User: What surface does this nanobody cover on its target, a class I SAM-dependent methyltransferase from Bacteroidota?

Target: MDFVIIDGNHRFEPTIRYFNKMKPNLHEYSVVVFDDIHWSKEMEQAWAAIKNDDSVTLTIDLFFIGLVFFRKEQKEKQHFIVQFK

Starting nanobody: QVQLQESGGGLVQAGGSLRLSCAASGRTSSILLVGWFRQAPGKEREFVATVVWDIGFTVYADFVKGRFTLSRDNAKNMVYLQMNSLKPEDTAVYYCGAITYGGRRANDGGFDYWGQGTQVTVSS

Here is the predicted structure of the unmutated complex.
């Protein structure tokens, strides 16, 4: 699975559940896209949990969209916020 | 580690089209995103569009409203911005930038590498 979009109903539990269901089908070059990661405090909590997942090596926060990467080239987990200014 | 070079800018009349190119070289396997930004004189740099390198997923700024199309050719390490229905307010220097694995995450919104820019001028 090279790429999947998770549009998880703006709720914490379904968002995390869908992510966990998809993880066995992902590889280190897969990209997961989460929609509306700052829509609510609940979605911000989901985004925080995703950033802390052991399999996640890099995230990019595009405000309305979160990008998640699993590449193993780096030792440190990295999280970036893109500012559109 | 990554070098970016824009081309394709120029002078065009309102309603016209231009196609900008961004050529990537160096450690291109490390690229995660390539995006286009623009900056008019006296204005802040402004997001236009970005593509997720490996999967082709695109995000556009609201002002684009379907006038611009971003595409990529990973075999040639190229990203293209097709700009249609150009307006005088689209006049700016257009920059391509990249986010890479292992690159510096500067205060420039996470983009670590930038091209030198290509001027687009839209006359009324």
């Amino acid at each position: 699975m090279d790429f999947v979009i998770i549009d998880g109903n703006h709720r914490f539990e379904p968002t995390i559940r869908y992510f966990n269901k998809m993880k066995p089908n992902l590889h280190e070059y897969s990209v997961v896209v989460f929609d509306d990661i700052h829509w609510s405090k609940e979605m911000e909590q989901a985004w925080a949990a995703i950033k802390n997942d052991d399999s996640v090596t890099l995230t990019i926060d595009l405000f309305f969209i979160g990008l998640v990467f699993f590449r193993k080239e780096q030792k440190e987990k990295q999280h970036f916020i893109v500012q559109f200014k | 580690q990554v070098q970016l070079q824009e081309s394709g800018g120029g002078l065009v009349q309102a309603g016209g089209s231009l196609r900008l190119s961004c050529a990537a070289s160096g450690r291109t396997s490390s690229i995660l995103l390539v995006g286009w930004f623009r900056q008019a004189p006296g204005k802040e740099r402004e997001f236009v569009a970005t593509v997720v390198w490996d999967i082709g997923f695109t995000v556009y700024a609201d002002f684009v409203k379907g006038r611009f199309t971003l595409s990529r050719d990973n075999a040639k390490n190229m990203v293209y911005l097709q700009m249609n229905s150009l307006k005088p307010e689209d006049t700016a220097v257009y920059y391509c930038g990249a986010i890479t694995y292992g690159g510096r995450r500067a205060n420039d919104g996470g983009f670590d590498y930038w091209g030198q820019g290509t001027q687009v001028t839209v006359s009324s």

Expert: It covers mostly hydrophobic strands, including the target's Phe3, Val31, Leu58, Ile60, Leu67 and Phe69, and neighboring loops bearing Arg71 and Phe84. All structures and binding outcomes here are model predictions, not measurements. Numbering is sequential along each chain, with no antibody scheme. Each variant mutates the nanobody and is compared with the parent, the best design so far.

User: In CDR1, Leu33 packs against the target's Ile60, Leu62 and Leu67. What does L33F do?

Expert: It is expected to reduce affinity sharply. No reliable binding pose emerges, perhaps because a rigid ring cannot fit among these aliphatic side chains.

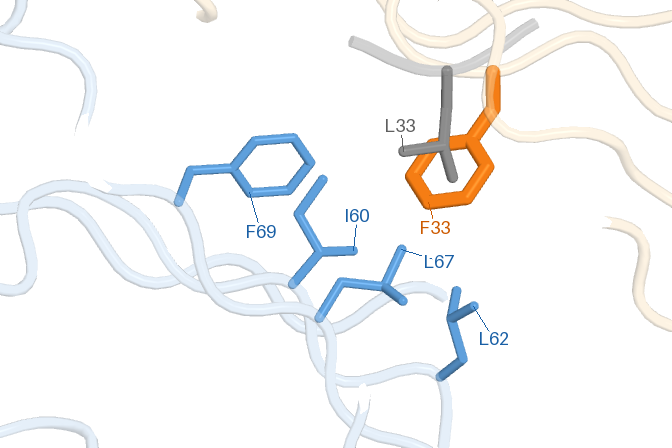
L33F beside target Ile60, Leu62 and Leu67, with the old side chain gray, the new one orange and target residues blue. Here and below, any dashes link polar atoms that lie close in one sampled model; the text goes by what most predictions agree on, which may be fewer bonds.

User: What about L32I with G109R? Leu32 rests on target Leu58, Phe69 and Arg71, while CDR3's Gly109 grazes target residues 81 to 83.

Expert: Predicted affinity is essentially unchanged. Ile32 keeps target Leu58 and Phe69 but loses Arg71, and Arg109 only skims the surface. Similar hydrophobic bulk seems adequate at 32.

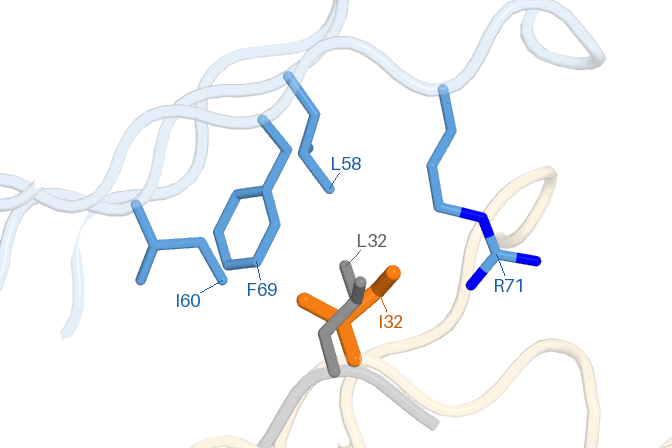
L32I with target Leu58, Ile60, Phe69 and Arg71.

User: In CDR2, Asp54 forms a salt bridge with target Arg71, and Ile55 contacts target Phe3 and Val31. How do D54N and I55W fare?

Expert: Together they are expected to reduce affinity greatly, leaving the pose uncertain. Lost charge or tryptophan's bulk could be responsible.

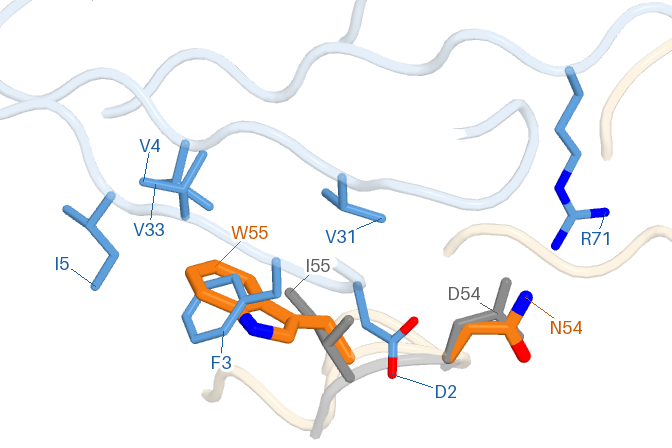
D54N and I55W laid onto the parent's pose, near target Phe3, Val31 and Arg71.

User: CDR3's Tyr101 hydrogen-bonds to target Thr57 and the Arg71 backbone, and packs on Leu58, Phe69, Arg71 and Gln74. Phe111 touches target Val82. What about Y101F with F111L?

Expert: Affinity should stay about level. Phe101 lies against target Arg71 and Glu73 without those hydrogen bonds, and Leu111 only brushes target Phe80. The binder's Phe37 picks up target Val82, which may compensate.

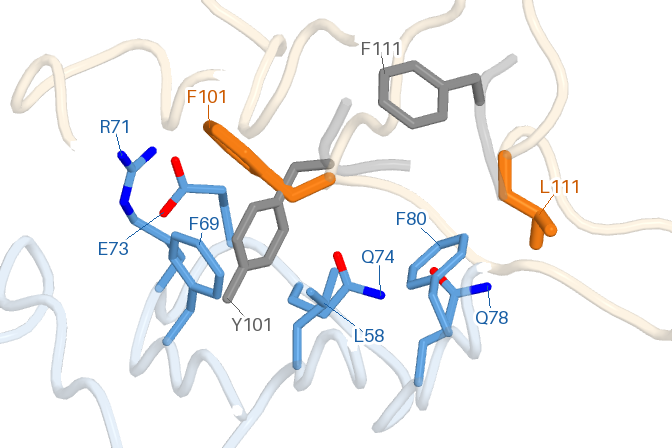
Y101F and F111L with target Arg71, Glu73 and Phe80.

User: And V52W with V59T in CDR2? Val52 sits on target Leu67 and Phe69, while Val59 scarcely reaches target Leu62 and Ile65.

Expert: A large reduction in affinity is expected, with no dependable pose. Tryptophan may overcrowd the sheet, though threonine's polarity could contribute.

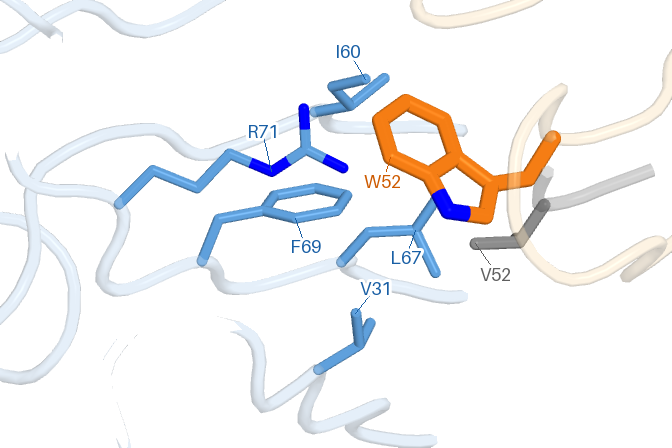
V52W with target Val31, Leu67 and Phe69.

User: What does L32W do where leucine meets target Leu58, Phe69 and Arg71?

Expert: This mutation alone is expected to reduce affinity severely, and the model cannot place the nanobody confidently. Since isoleucine is tolerated, size is the likely problem.

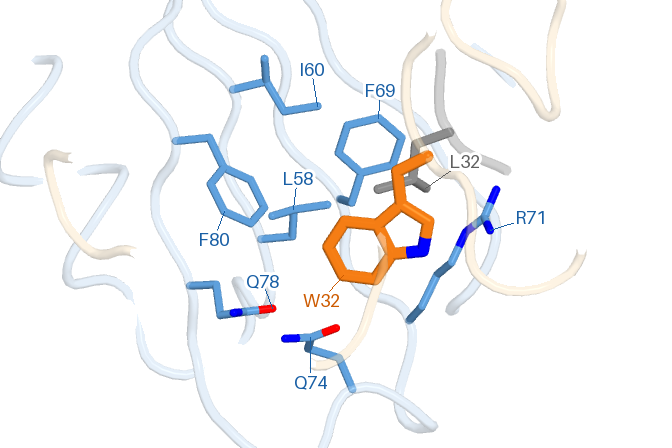
L32W among target Leu58, Ile60, Phe69 and Arg71.

User: How about I55R with F57L? Ile55 covers target Phe3 and Val31, and its CDR2 neighbor Phe57 covers target Phe3, Val33 and Ile65.

Expert: The pair is expected to reduce affinity steeply and yields no trustworthy pose. Adding a charge and removing a ring could each spoil this hydrophobic patch.

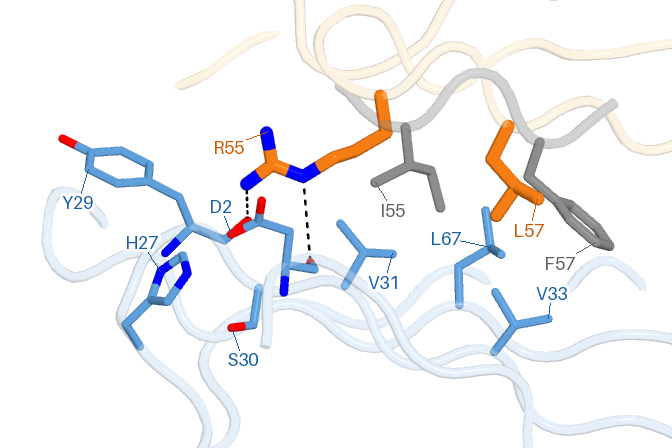
I55R and F57L near target Asp2, Val31, Val33 and Leu67.

User: Suppose I55R comes instead with R105K, where CDR3's arginine leans on target Phe80?

Expert: Again, expect greatly reduced affinity and an unresolved pose. The shared Arg55 is the natural suspect, although neither variant isolates it.

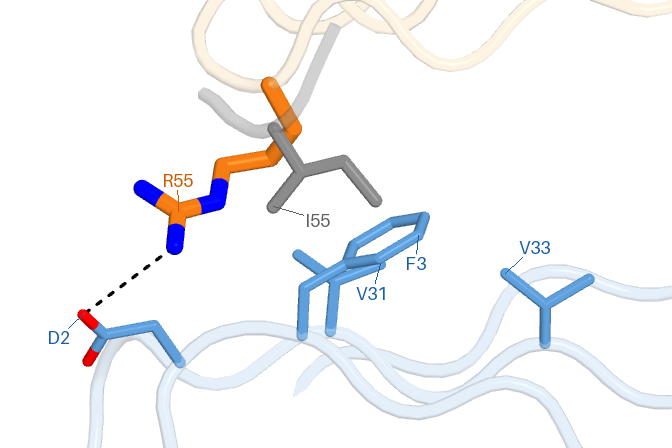
I55R with target Asp2, Phe3, Val31 and Val33.

User: Asp112 in CDR3 has no stable contact with the target. What does D112N do?

Expert: It is expected to enhance affinity, and this variant becomes the parent. Asn112 and the binder's Ala106 both now pack against target Phe80. Removing the charge plausibly lets the loop settle beside that ring.

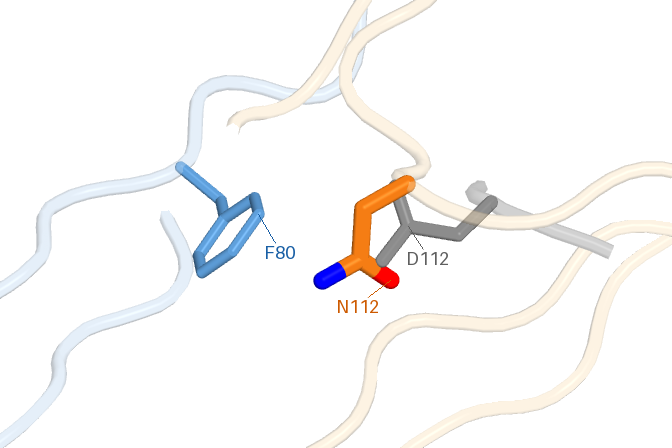
D112N beside target Phe80.

User: In this parent, Phe57 rests on target Ile65 and Arg105 has no lasting contact. What about F57N with R105L?

Expert: Much reduced affinity is predicted, without a credible pose. Asparagine probably covers the hydrophobic patch poorly, but Leu105 may share the blame.

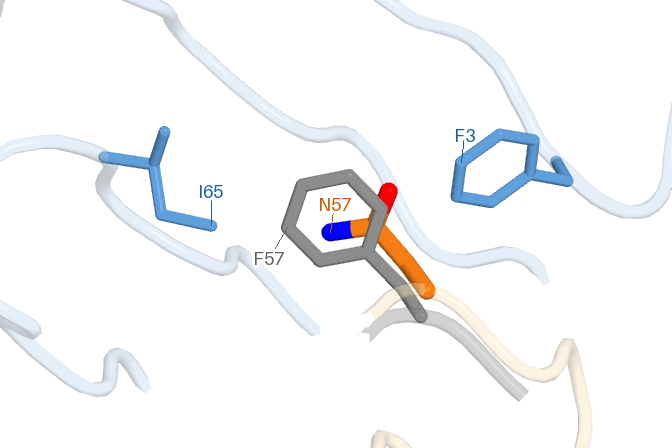
F57N with target Phe3 and Ile65.

User: Tyr101 still hydrogen-bonds to target Thr57 and the Arg71 backbone, and nearby Gly103 grazes target Gln78. What follows from Y101H with G103A?

Expert: They are expected to reduce affinity substantially, and the pose becomes doubtful. Histidine may fit poorly, or alanine may restrict a turn that needs glycine.

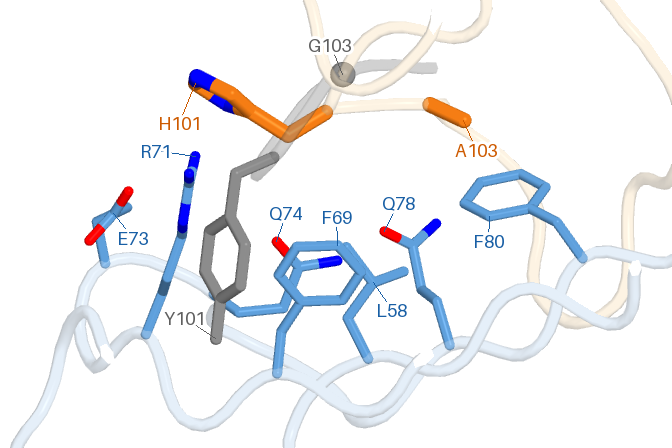
Y101H and G103A near target Leu58, Arg71, Gln74 and Gln78.

User: What about D54Q with G110S? Asp54 pairs with target Arg71, and CDR3's Gly110 lightly touches target Phe80 and Ile81.

Expert: No real change in affinity is expected. Gln54 hydrogen-bonds to target Arg71 and the target's Tyr29 backbone, while Ser110 stays peripheral. Hydrogen bonds can apparently replace the salt bridge, so lost charge alone is an unlikely explanation for the D54N and I55W result.

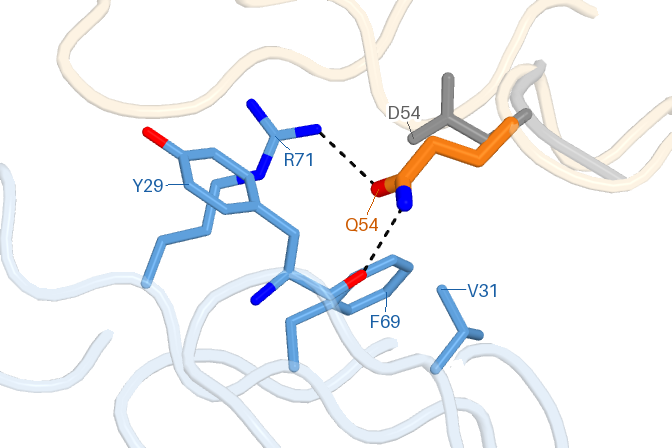
D54Q with target Tyr29 and Arg71.

User: Val59 now contacts target Phe84, and CDR3's Thr100 just reaches target Leu58 and Phe80. How do V59W and T100F fare?

Expert: Modelled affinity holds steady. Trp59 packs against target Phe64 and Ile65, Phe100 finds no stable partner, and the binder's Ser29 loses its backbone hydrogen bond to target Arg71. There seems to be room for bulk here, but no net benefit.

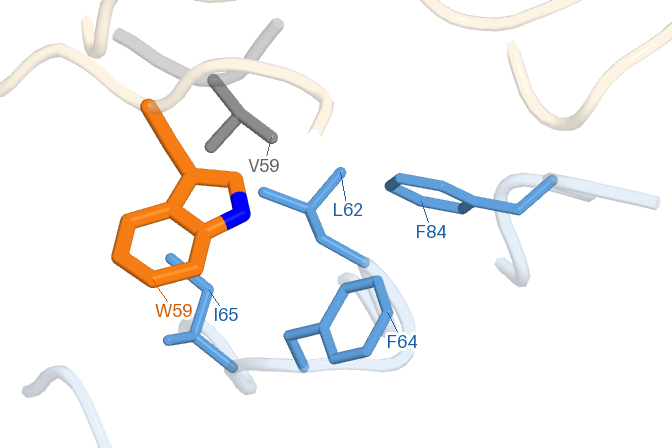
V59W with target Phe64, Ile65 and Phe84.

User: What does Y101R do, given tyrosine's contacts with target Thr57, Leu58, Arg71, Glu73 and Gln74?

Expert: It is expected to reduce affinity drastically, with no convincing pose. A positive charge beside target Arg71 may be unfavorable despite the nearby Glu73.

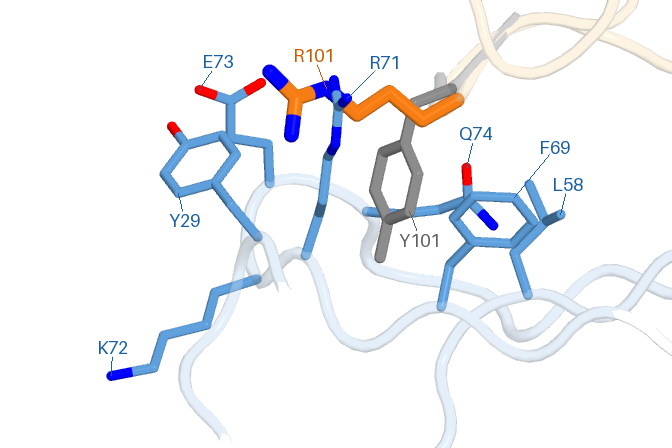
Y101R laid onto the parent's pose, near target Leu58, Arg71 and Glu73.

User: And S29D with N112Q? CDR1's Ser29 has its backbone hydrogen bond to target Arg71, and Asn112 lies on target Phe80.

Expert: The prediction is for similar affinity. Asp29 makes only glancing contact with target Arg71, while Gln112 keeps target Phe80, suggesting that either neutral amide serves.

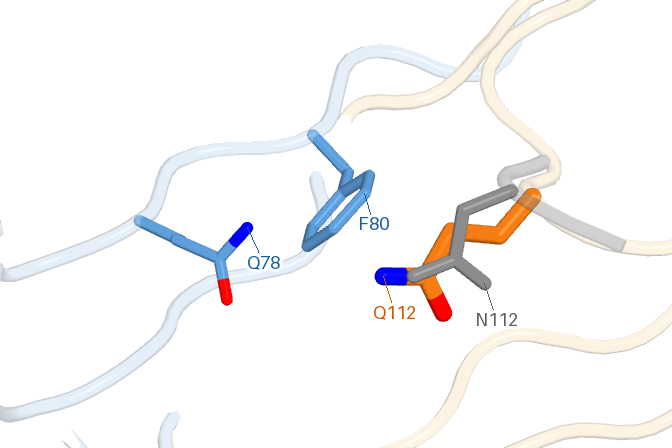
N112Q with target Gln78 and Phe80.

User: What about I55V with G109Y? Ile55 covers target Phe3 and Val31, and Gly109 hovers by target residues 81 to 83.

Expert: This pair is expected to enhance affinity, and both mutations carry forward. Val55 keeps isoleucine's partners, and the binder's Val52 gains target Val31 and Phe69. Tyr109 forms a backbone-to-backbone hydrogen bond with target Gln83 and packs on Lys85. Either a closer CDR2 fit or the new CDR3 anchor could account for the gain.

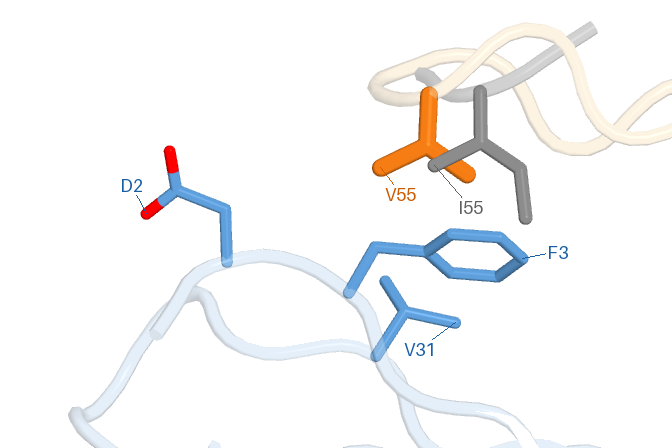
I55V with target Asp2, Phe3 and Val31.

User: How about L33I with Y101Q? Leu33 now touches target Ile60. Tyr101 hydrogen-bonds to target Thr57 and the Phe70 and Arg71 backbone, and packs on Leu58, Phe69, Arg71 and Gln74.

Expert: Enhanced affinity is expected, making this the new parent. Ile33 keeps target Ile60, while Gln101 packs on target Leu58 and Arg71 and hydrogen-bonds to Gln74. The binder's Ile31 gains a backbone hydrogen bond to target Arg71 and its Leu32 reaches target Ile60, though its Ala106 and Asn112 leave target Phe80. CDR1 may be seating better, but neither mutation can be credited alone.

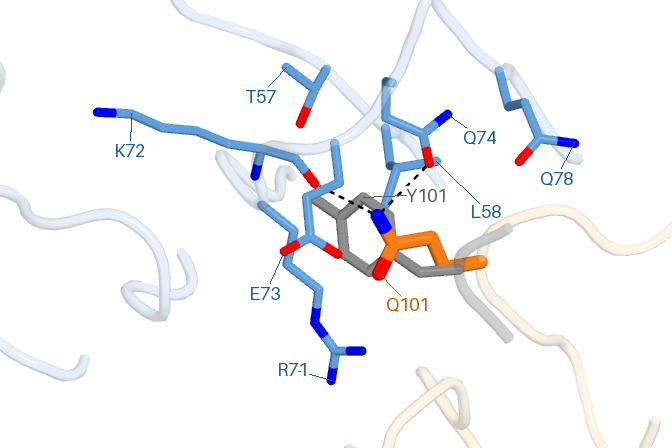
Y101Q with target Leu58, Arg71 and Gln74.

User: What do S29L and I99T do? Ser29 bonds through its backbone to target Arg71, and CDR3's Ile99 packs against target Ile60 and Phe80.

Expert: They are expected to reduce affinity considerably. Thr99 keeps both partners, but Leu29 hardly touches target Arg71. The binder's Ile31 also loses its bond to that arginine, and CDR2's hydrophobic packing thins. A polar side chain at 99 or a displaced CDR1 could be the cause.

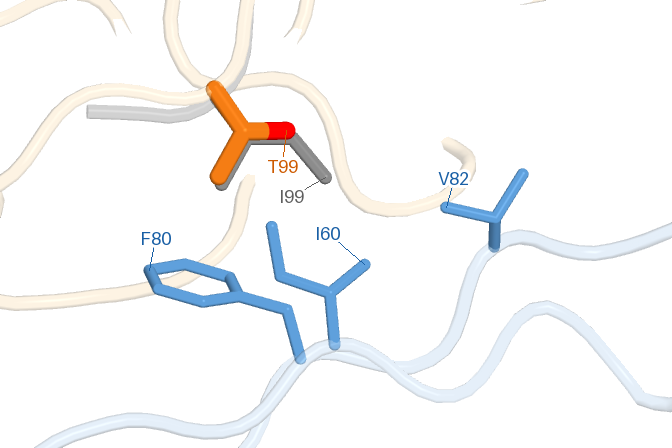
I99T with target Ile60, Phe80 and Val82.

User: Which design is best overall?

Expert: The one carrying L33I, I55V, Y101Q, G109Y and D112N. Its interface is confidently predicted, and it is expected to enhance affinity greatly over the start.

Final nanobody: QVQLQESGGGLVQAGGSLRLSCAASGRTSSILIVGWFRQAPGKEREFVATVVWDVGFTVYADFVKGRFTLSRDNAKNMVYLQMNSLKPEDTAVYYCGAITQGGRRANDYGFNYWGQGTQVTVSS

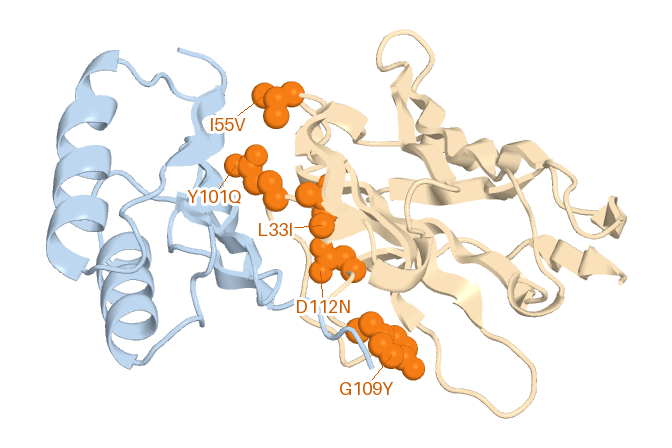
The final complex, with the target pale blue, the binder pale orange and side chains that differ from the start as orange spheres.

User: What does this target want from a binder?

Expert: The predictions favor compact aliphatic side chains at binder positions 32, 33, 52, 55 and 99, with phenylalanine at 57, covering the target's hydrophobic strands. Target Arg71 is best met by backbone hydrogen bonds from CDR1 and by aspartate or glutamine at 54. In CDR3, they favor a neutral amide at 112 and, within paired mutations, glutamine at 101 and tyrosine at 109. Glycines 102 and 103 are worth keeping, since their backbones hydrogen-bond to target Gln78 in the final model.

They argue most clearly against tryptophan at 32, phenylalanine at 33 and arginine at 101. On evidence from paired mutations only, they also disfavor tryptophan at 52 or 55, arginine at 55, smaller side chains at 57 and threonine at 99.